The site on this target, an antibiotic biosynthesis monooxygenase from Actinomycetes, poses a problem of mixed chemistry. Leucines, alanines and a proline-rich loop offer nonpolar surface, while acidic and polar side chains lie among them. A binder has to cover the first kind without stripping the second of water and leaving it unpaired.

Target sequence: MSVQIVQFGTEPQRVGEVEEAIRKLFAALEAAAPTGIEYTAARVGDSSQFLLTLVLPDAAANPLLEVPAAGEFLAKVGEWAGGPVPPSTLHLLGRYTA

Starting binder, an 87-residue helical miniprotein: SKEEKEFEKYVEQLSKEELLKLAEEILERAKNGELSVEKARILFLMTVKMGMRKARDNEELQNQILWIYNKFMYFAYKAKKAEEENQ

A model of the two together, with the target as the first chain:
């Protein structure tokens, strides 16, 4: 299991742009229907900070690399954040589901 | 295409370190105009996909590959915007 995150901030006046782009990204993901992943995007409270999380069973098999909308979104993150914001891998220390 | 299948065979023979170097070279050649952005994207994605497969047990190398991936997507996005501004 591999967990990757993208965390970035932007200027307050651009929050609406980011939220709309996230909605478009997830519409494109629903159309492409990649399988075997969990992908979430969230705004941190009422801030201008955003967190995207990707959970993969295997880092070697990331179907998002071939979804154009996902690559384009990461490029836009670079514009909103003022520079590239690469995904970071996380070392998962615990996971609980009920 | 035949060229893409031959490139795929080529990258499969490379080590994970050689694949990282190749990804960096593809980005640099695209920046220098030696490869079109479209051709560079195809070769780059094949390279990083194989790189992630070979680096699956190496978190540090995975992060380096993801860093190059993000740099390429940012470059390609900016290049596309520049072409649209010249239309």
């Amino acid at each position: 299991m591999s967990v990757q995150i993208v965390q970035f901030g932007t200027e307050p006046q651009r929050v609406g742009e980011v939220e709309e782009a996230i909605r478009k990204l997830f519409a494109a993901l629903e159309a492409a229907a990649p399988t075997g992943i969990e992908y979430t995007a969230a705004r941190v409270g009422d801030s201008s900070q955003f967190l995207l999380t990707l959970v993969l069973p295997d880092a070697a098999a990331n179907p998002l690399l071939e979804v154009p909308a996902a690559g384009e979104f990461l490029a836009k993150v670079g514009e909103w954040a003022g520079g590239p914001v690469p995904p970071s891998t996380l070392h998962l220390l615990g996971r609980y589901t009920a | 295409s035949k060229e893409e299948k031959e490139f795929e065979k080529y990258v499969e023979q490379l080590s994970k370190e050689e694949l990282l170097k190749l990804a960096e070279e593809i980005l640099e050649r695209a920046k220098n105009g030696e490869l079109s952005v479209e051709k560079a994207r195809i070769l780059f994605l094949m390279t990083v996909k194989m790189g992630m497969r070979k680096a699956r047990d190496n978190e540090e190398l995975q992060n380096q590959i993801l860093w190059i991936y993000n740099k390429f997507m940012y470059f390609a996005y900016k290049a596309k915007k520049a072409e649209e501004e010249n239309q």

Every structure here is computed, and every effect on binding is a prediction rather than a measurement.

Initially, the binder's fourth helix makes most of the contacts. Its Leu66, Trp67 and Asn70 lie along target Pro84, Pro86 and Pro87, and its Tyr69, Met73, Tyr74 and Tyr77 meet the helical stretch from target Leu65 to Glu79. Binder lysines pair with target Glu66 and Glu79. All mutations are in the binder, and each variant is made from, and compared with, the best design so far.

## Variant 1: N63H, Y69V, K80R, K81E

The modelled interface deteriorates with N63H, Y69V, K80R and K81E. No reliable binding arrangement emerges, so only the old contacts offer clues. Binder Asn63 hydrogen-bonds to target Thr89, Tyr69 rests on target Leu65, and Lys81 pairs with target Glu79. Glutamate at 81 could turn that attraction into repulsion, though its share of the loss is unknown.

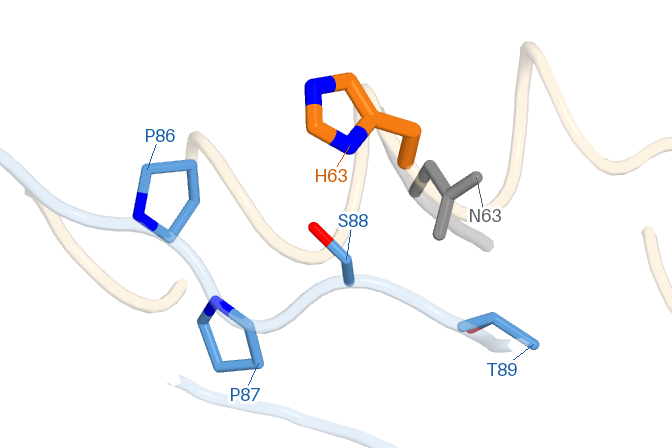
N63H near target Pro86, Pro87, Ser88 and Thr89, with the old side chain gray, the new one orange and target residues blue. Dashes in these pictures mark polar contacts in a single prediction; the text follows the consensus of the predictions, so the two can differ.

## Variant 2: N70T

N70T is predicted to stabilize the complex greatly. In the middle of the fourth helix, asparagine lies against only target Pro86, whereas threonine also reaches target Leu74 and Pro84. Its compact, methyl-bearing branch probably suits this nonpolar niche better than an amide does. Elsewhere, binder Glu59 gains a hydrogen bond to target His91, Asn63 loses its bond to the target backbone, and Met52 replaces Arg53 against target Ala60. This becomes the best design so far.

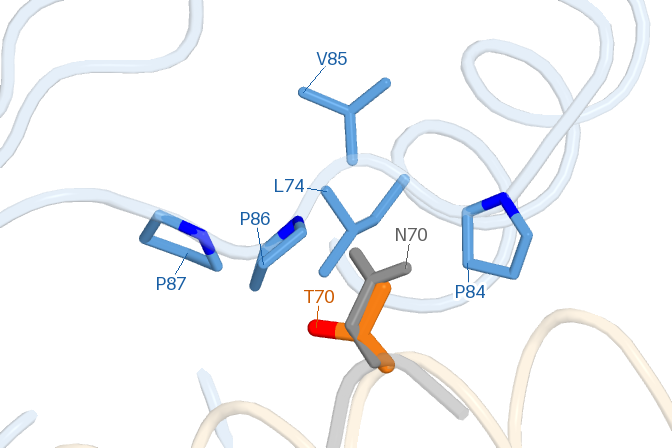
N70T among target Leu74, Pro84, Val85, Pro86 and Pro87.

## Variant 3: Q62D, L66V, Y69N, K81L

Together, Q62D, L66V, Y69N and K81L make the modelled interface deteriorate sharply. The binder cannot be placed with confidence. Its Gln62 and Leu66 only graze the target, but Tyr69 covers target Leu65 and Leu74, and Lys81 forms a salt bridge with target Glu79. A short amide and an uncharged leucine seem poor substitutes for those last two.

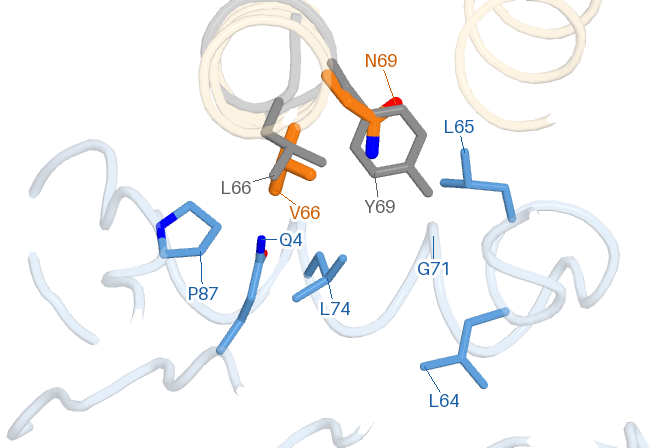
Y69N and L66V near target Gln4, Leu65, Leu74 and Pro87.

## Variant 4: K49R, R56W, E59L, N63F

A large destabilization of the complex is predicted for K49R, R56W, E59L and N63F. Binder Arg49 stays against target Glu66 but trades the salt bridge for a hydrogen bond to the backbone of target Leu65. The three hydrophobic replacements give up the binder's polar links to target Asp58, His91 and Thr89, and the new contact of Phe63 with target Pro86 is apparently poor compensation.

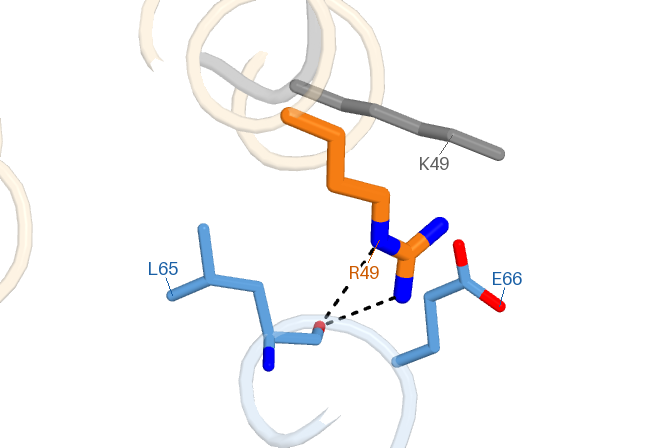
K49R beside target Leu65 and Glu66.

## Variant 5: Y69R

With Y69R alone, the modelled interface deteriorates. The tyrosine ring spans target Leu65 and Leu74, while arginine keeps only Leu65. Although binder Leu45 now also meets that leucine, and Glu59 meets target Thr89, Met52 leaves target Ala60. Reduced cover of target Leu74 is a plausible cause of the loss.

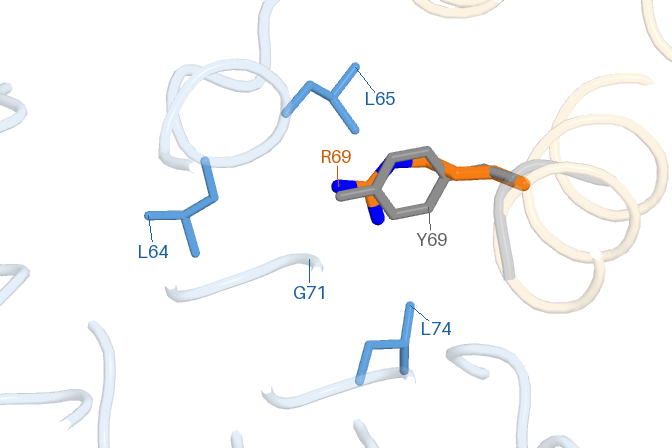
Y69R near target Leu64, Leu65, Gly71 and Leu74.

## Variant 6: Y69M

Y69M is predicted to destabilize the complex severely. Methionine leaves both target leucines and settles against target Pro87. New contacts by binder Arg53 and Leu66 do not make up the difference. Hydrophobicity is evidently insufficient here: the side chain probably has to lie on the leucine patch, part of which even arginine retains.

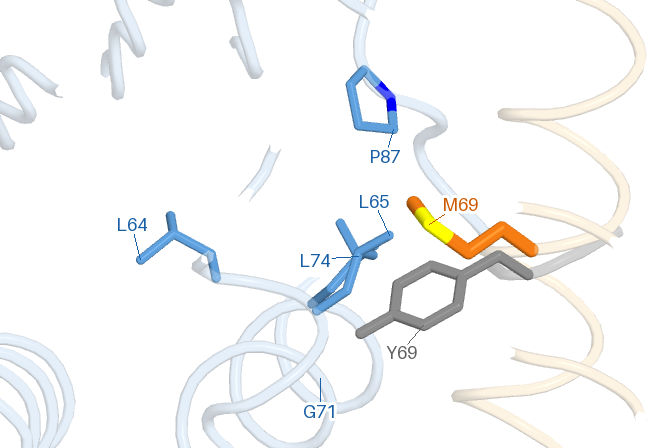
Y69M with target Leu65, Gly71, Leu74 and Pro87.

## Variant 7: E59S, L66S, Y69W, M73F

Combining E59S, L66S, Y69W and M73F brings a steep deterioration of the modelled interface. No trustworthy arrangement remains to inspect. Serine may be too short to keep binder Glu59's hydrogen bond to target His91. Larger rings at binder positions 69 and 73 may also crowd the surface around target Gly71, which Met73 approaches closely.

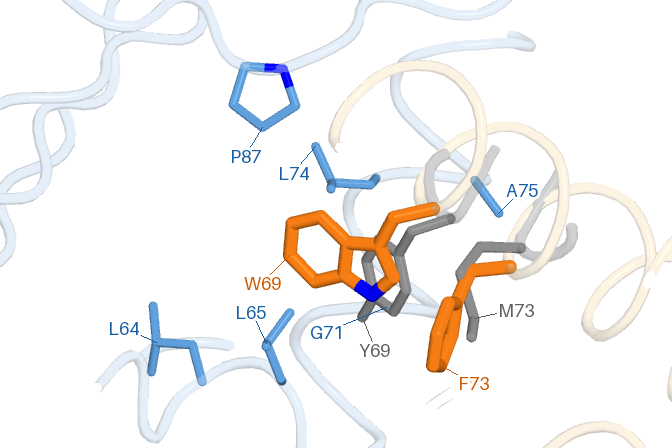
Y69W and M73F near target Leu65, Gly71, Leu74 and Ala75.

## Variant 8: T70F

For T70F, the prediction is a strongly destabilized complex. Phenylalanine keeps target Leu74 and Pro86 but exchanges Pro84 for Pro87. Its neighbours suffer too: binder Tyr69 loses target Leu74, Tyr74 loses target Pro84, and Asn63 loses its hydrogen bond to target Thr89. The pattern suggests a ring too bulky for the niche, wedging the helix out of position.

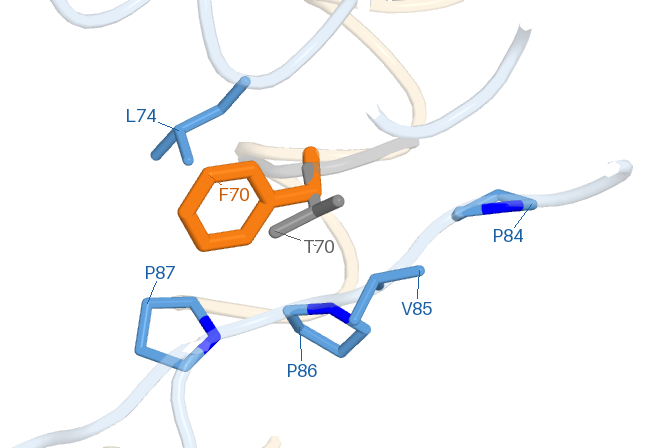
T70F against target Leu74, Pro84, Pro86 and Pro87.

## Variant 9: R56Q, E59D, W67I, Y74Q

The set R56Q, E59D, W67I and Y74Q is predicted to destabilize the complex. Binder Asp59 preserves the hydrogen bond to target His91, but neutral Gln56 cannot form the salt bridge with target Asp58. Binder Ile67 and Thr70 both lose target Pro84, and Gln74 shifts from target Gly78 to Ala75. Lost charge pairing and thinner cover of the proline loop could each contribute.

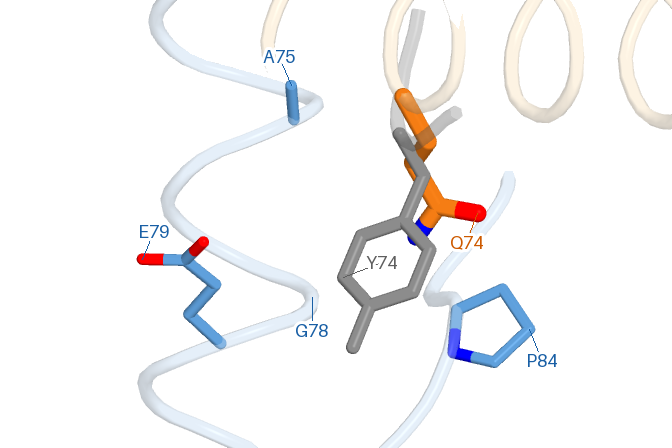
Y74Q near target Ala75, Gly78, Glu79 and Pro84.

## Variant 10: R53Y

R53Y, in the third helix, causes the modelled interface to deteriorate. Tyrosine sits against target Ala60, which arginine only brushes, while binder Met52 loses its contact with the same alanine. One nonpolar contact replaces another, an exchange that does not clearly explain the result.

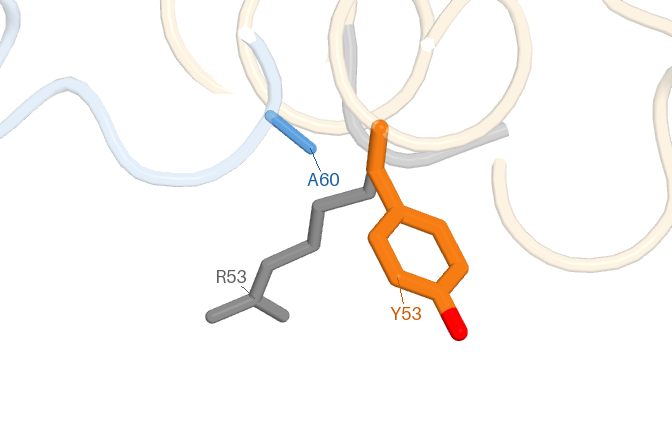
R53Y beside target Ala60.

## Variant 11: K5E, R53K, W67Y, T70N

With K5E, R53K, W67Y and T70N, the complex is predicted to be heavily destabilized. Binder Asn70 again touches only target Pro86, and Tyr67 and Tyr74 both lose target Pro84. Gains elsewhere, including a salt bridge from binder Lys80 to target Glu72, do not offset this. Reversing the favourable N70T probably matters, although the other mutations may add to the loss.

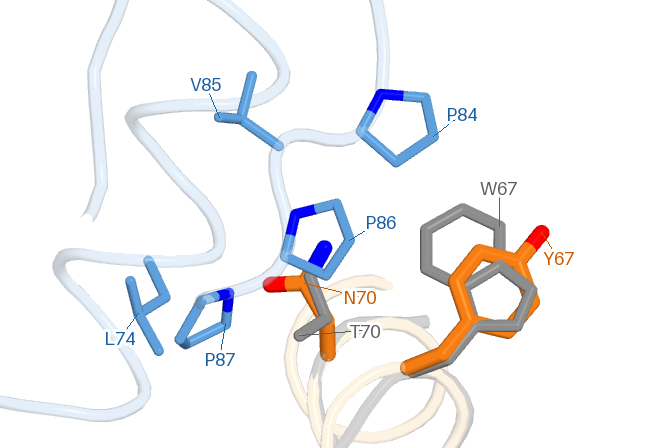
T70N and W67Y facing target Leu74, Pro84, Pro86 and Pro87.

## Variant 12: L66Q

L66Q leaves the modelled interface essentially unchanged. Leucine skims target Gln4, and glutamine makes similarly light contact with it and with target Pro86 and Pro87. This loosely engaged position seems to accept either a nonpolar or a polar side chain. The best design so far keeps leucine.

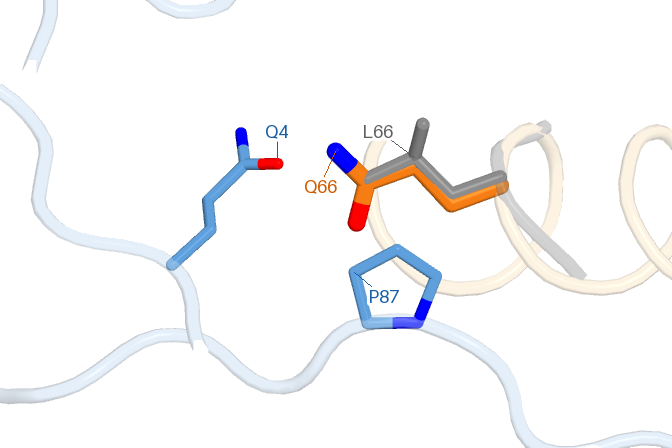
L66Q near target Gln4 and Pro87.

## Variant 13: K5E

K5E is predicted neither to stabilize nor to destabilize the complex appreciably, and is not retained. This position in the binder's first helix has no lasting target contact with either charge. The mutation is therefore unlikely to account for the loss in variant 11.

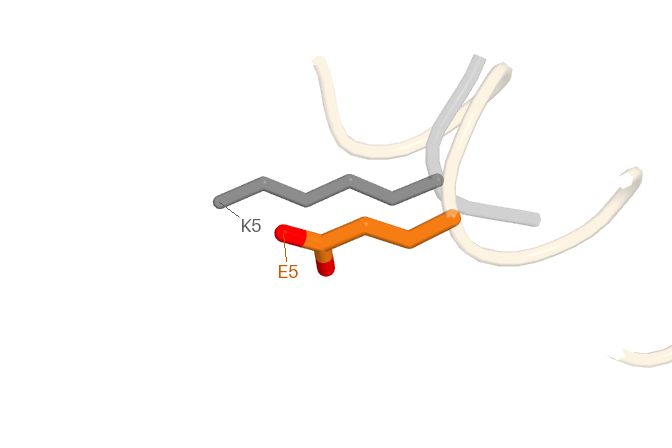
K5E, with no target residue close enough to be drawn.

## Variant 14: R56P, E59R, T70S, K78R

The modelled interface deteriorates greatly under R56P, E59R, T70S and K78R. Binder Arg59 still hydrogen-bonds to target His91, and Arg78 forms a salt bridge with target Glu79. However, Pro56 abandons target Asp58 and Ala60, and Ser70, lacking threonine's methyl group, no longer reaches target Pro84. Either loss could matter, as could proline's constraint on the binder loop.

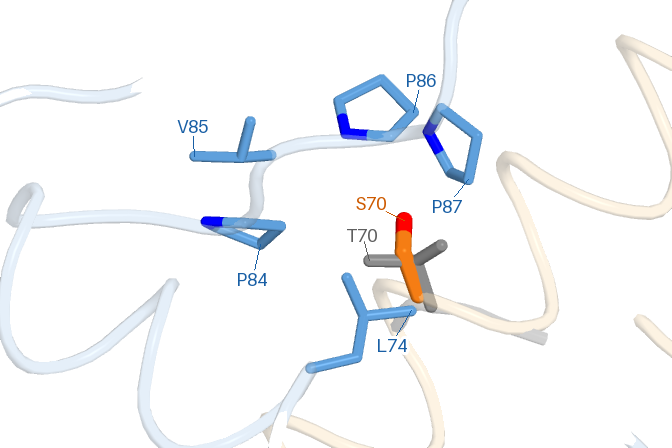
T70S among target Leu74, Pro84, Val85 and Pro86.

## Variant 15: L45N, K49R, R53T, K81P

L45N, K49R, R53T and K81P are together predicted to destabilize the complex considerably. Binder Arg49 keeps the salt bridge with target Glu66, and Thr53 remains marginal. Binder Asn45 loses a light touch on target Leu65, while Pro81 gives up the salt bridge with target Glu79. Proline also lacks a backbone amide hydrogen and may distort the end of the helix.

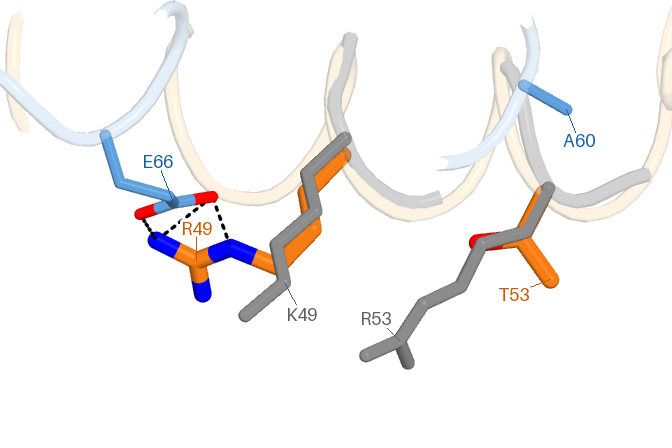
K49R and R53T near target Glu66 and Ala60.

## Variant 16: Q64E, L66Q, Y69R, M73L

With Q64E, L66Q, Y69R and M73L, the modelled interface improves. Binder Gln66 now hydrogen-bonds to target Gln4, while Glu64 makes no steady contact and Asn63 loses its bond to target Thr89. Binder Arg69 again keeps only target Leu65, joined there by Leu45, but Leu73 adds target Leu74 to the Gly71 contact that methionine makes.

Alone, L66Q is neutral and Y69R unfavourable, so context matters. Binder Leu73 may supply the cover that arginine gives up, although no variant tests M73L by itself. All four mutations join N70T in the best design so far.

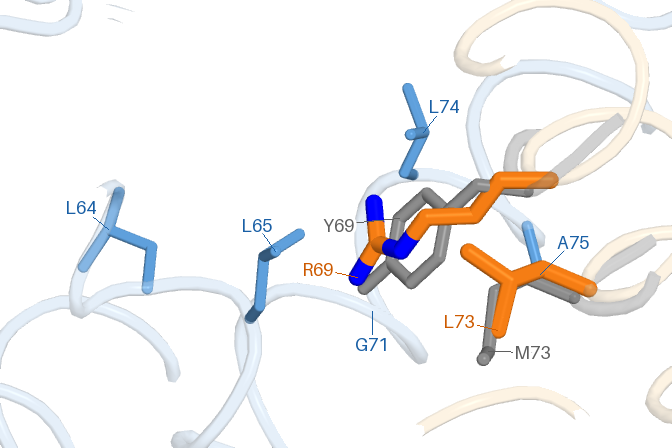
Y69R and M73L near target Leu65, Gly71, Leu74 and Ala75.

## Variant 17: K49S, L73V, Y77F, K81S

Introducing K49S, L73V, Y77F and K81S is predicted to destabilize the complex substantially. Binder Val73 and Phe77 retain the nonpolar contacts, but the serines lose the salt bridges to target Glu66 and Glu79, and Phe77 lacks the hydroxyl that bonds to the latter. Binder Lys78 picks up target Glu79, apparently without making good these polar losses.

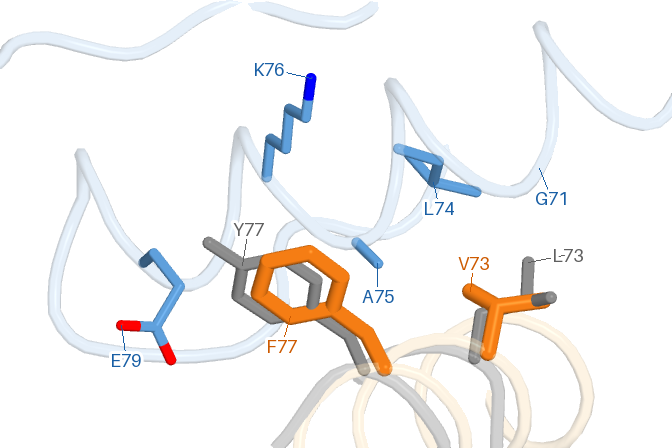
Y77F and L73V along target Gly71, Leu74, Ala75, Lys76 and Glu79.

## What the site asks of a binder

The best design overall is variant 16, carrying Q64E, L66Q, Y69R, N70T and M73L. Its modelled interface is confidently placed and greatly improved over the start.

Final sequence: SKEEKEFEKYVEQLSKEELLKLAEEILERAKNGELSVEKARILFLMTVKMGMRKARDNEELQNEIQWIRTKFLYFAYKAKKAEEENQ

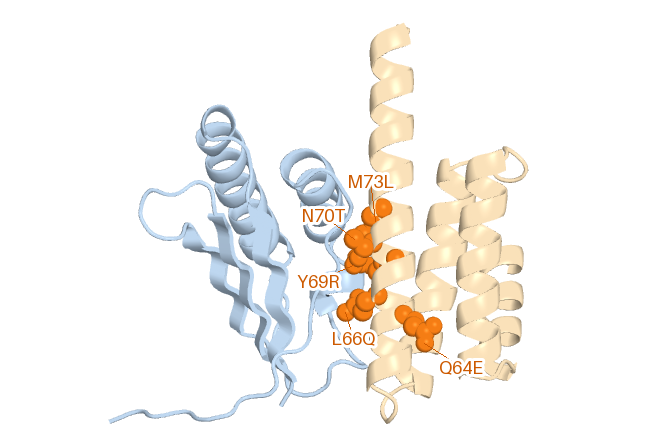
The final complex, with the target pale blue, the binder pale orange and side chains that differ from the start as orange spheres.

The predictions favor a closely fitted nonpolar centre. The clearest preference is for small, branched threonine at binder position 70, between target Leu74 and the proline loop. Binder positions 69 and 73 appear to share the task of covering target Leu65 and Leu74, with arginine at 69 faring well in the combination that includes leucine at 73. Aromatic Trp67, Tyr74 and Tyr77 on the binder extend the cover over the prolines and the adjoining helix.

Around this centre, the predictions favor complementary polar groups: binder Lys49 for target Glu66, Arg56 for target Asp58, Glu59 for target His91, Gln66 for target Gln4, and Tyr77 and Lys81 for target Glu79. This evidence is less direct, since it comes from combined mutations.

They disfavor a bulky ring or an amide at binder position 70, methionine at 69, tyrosine at 53, and combinations that uncover target Pro84 or remove the partners of the target's acidic residues.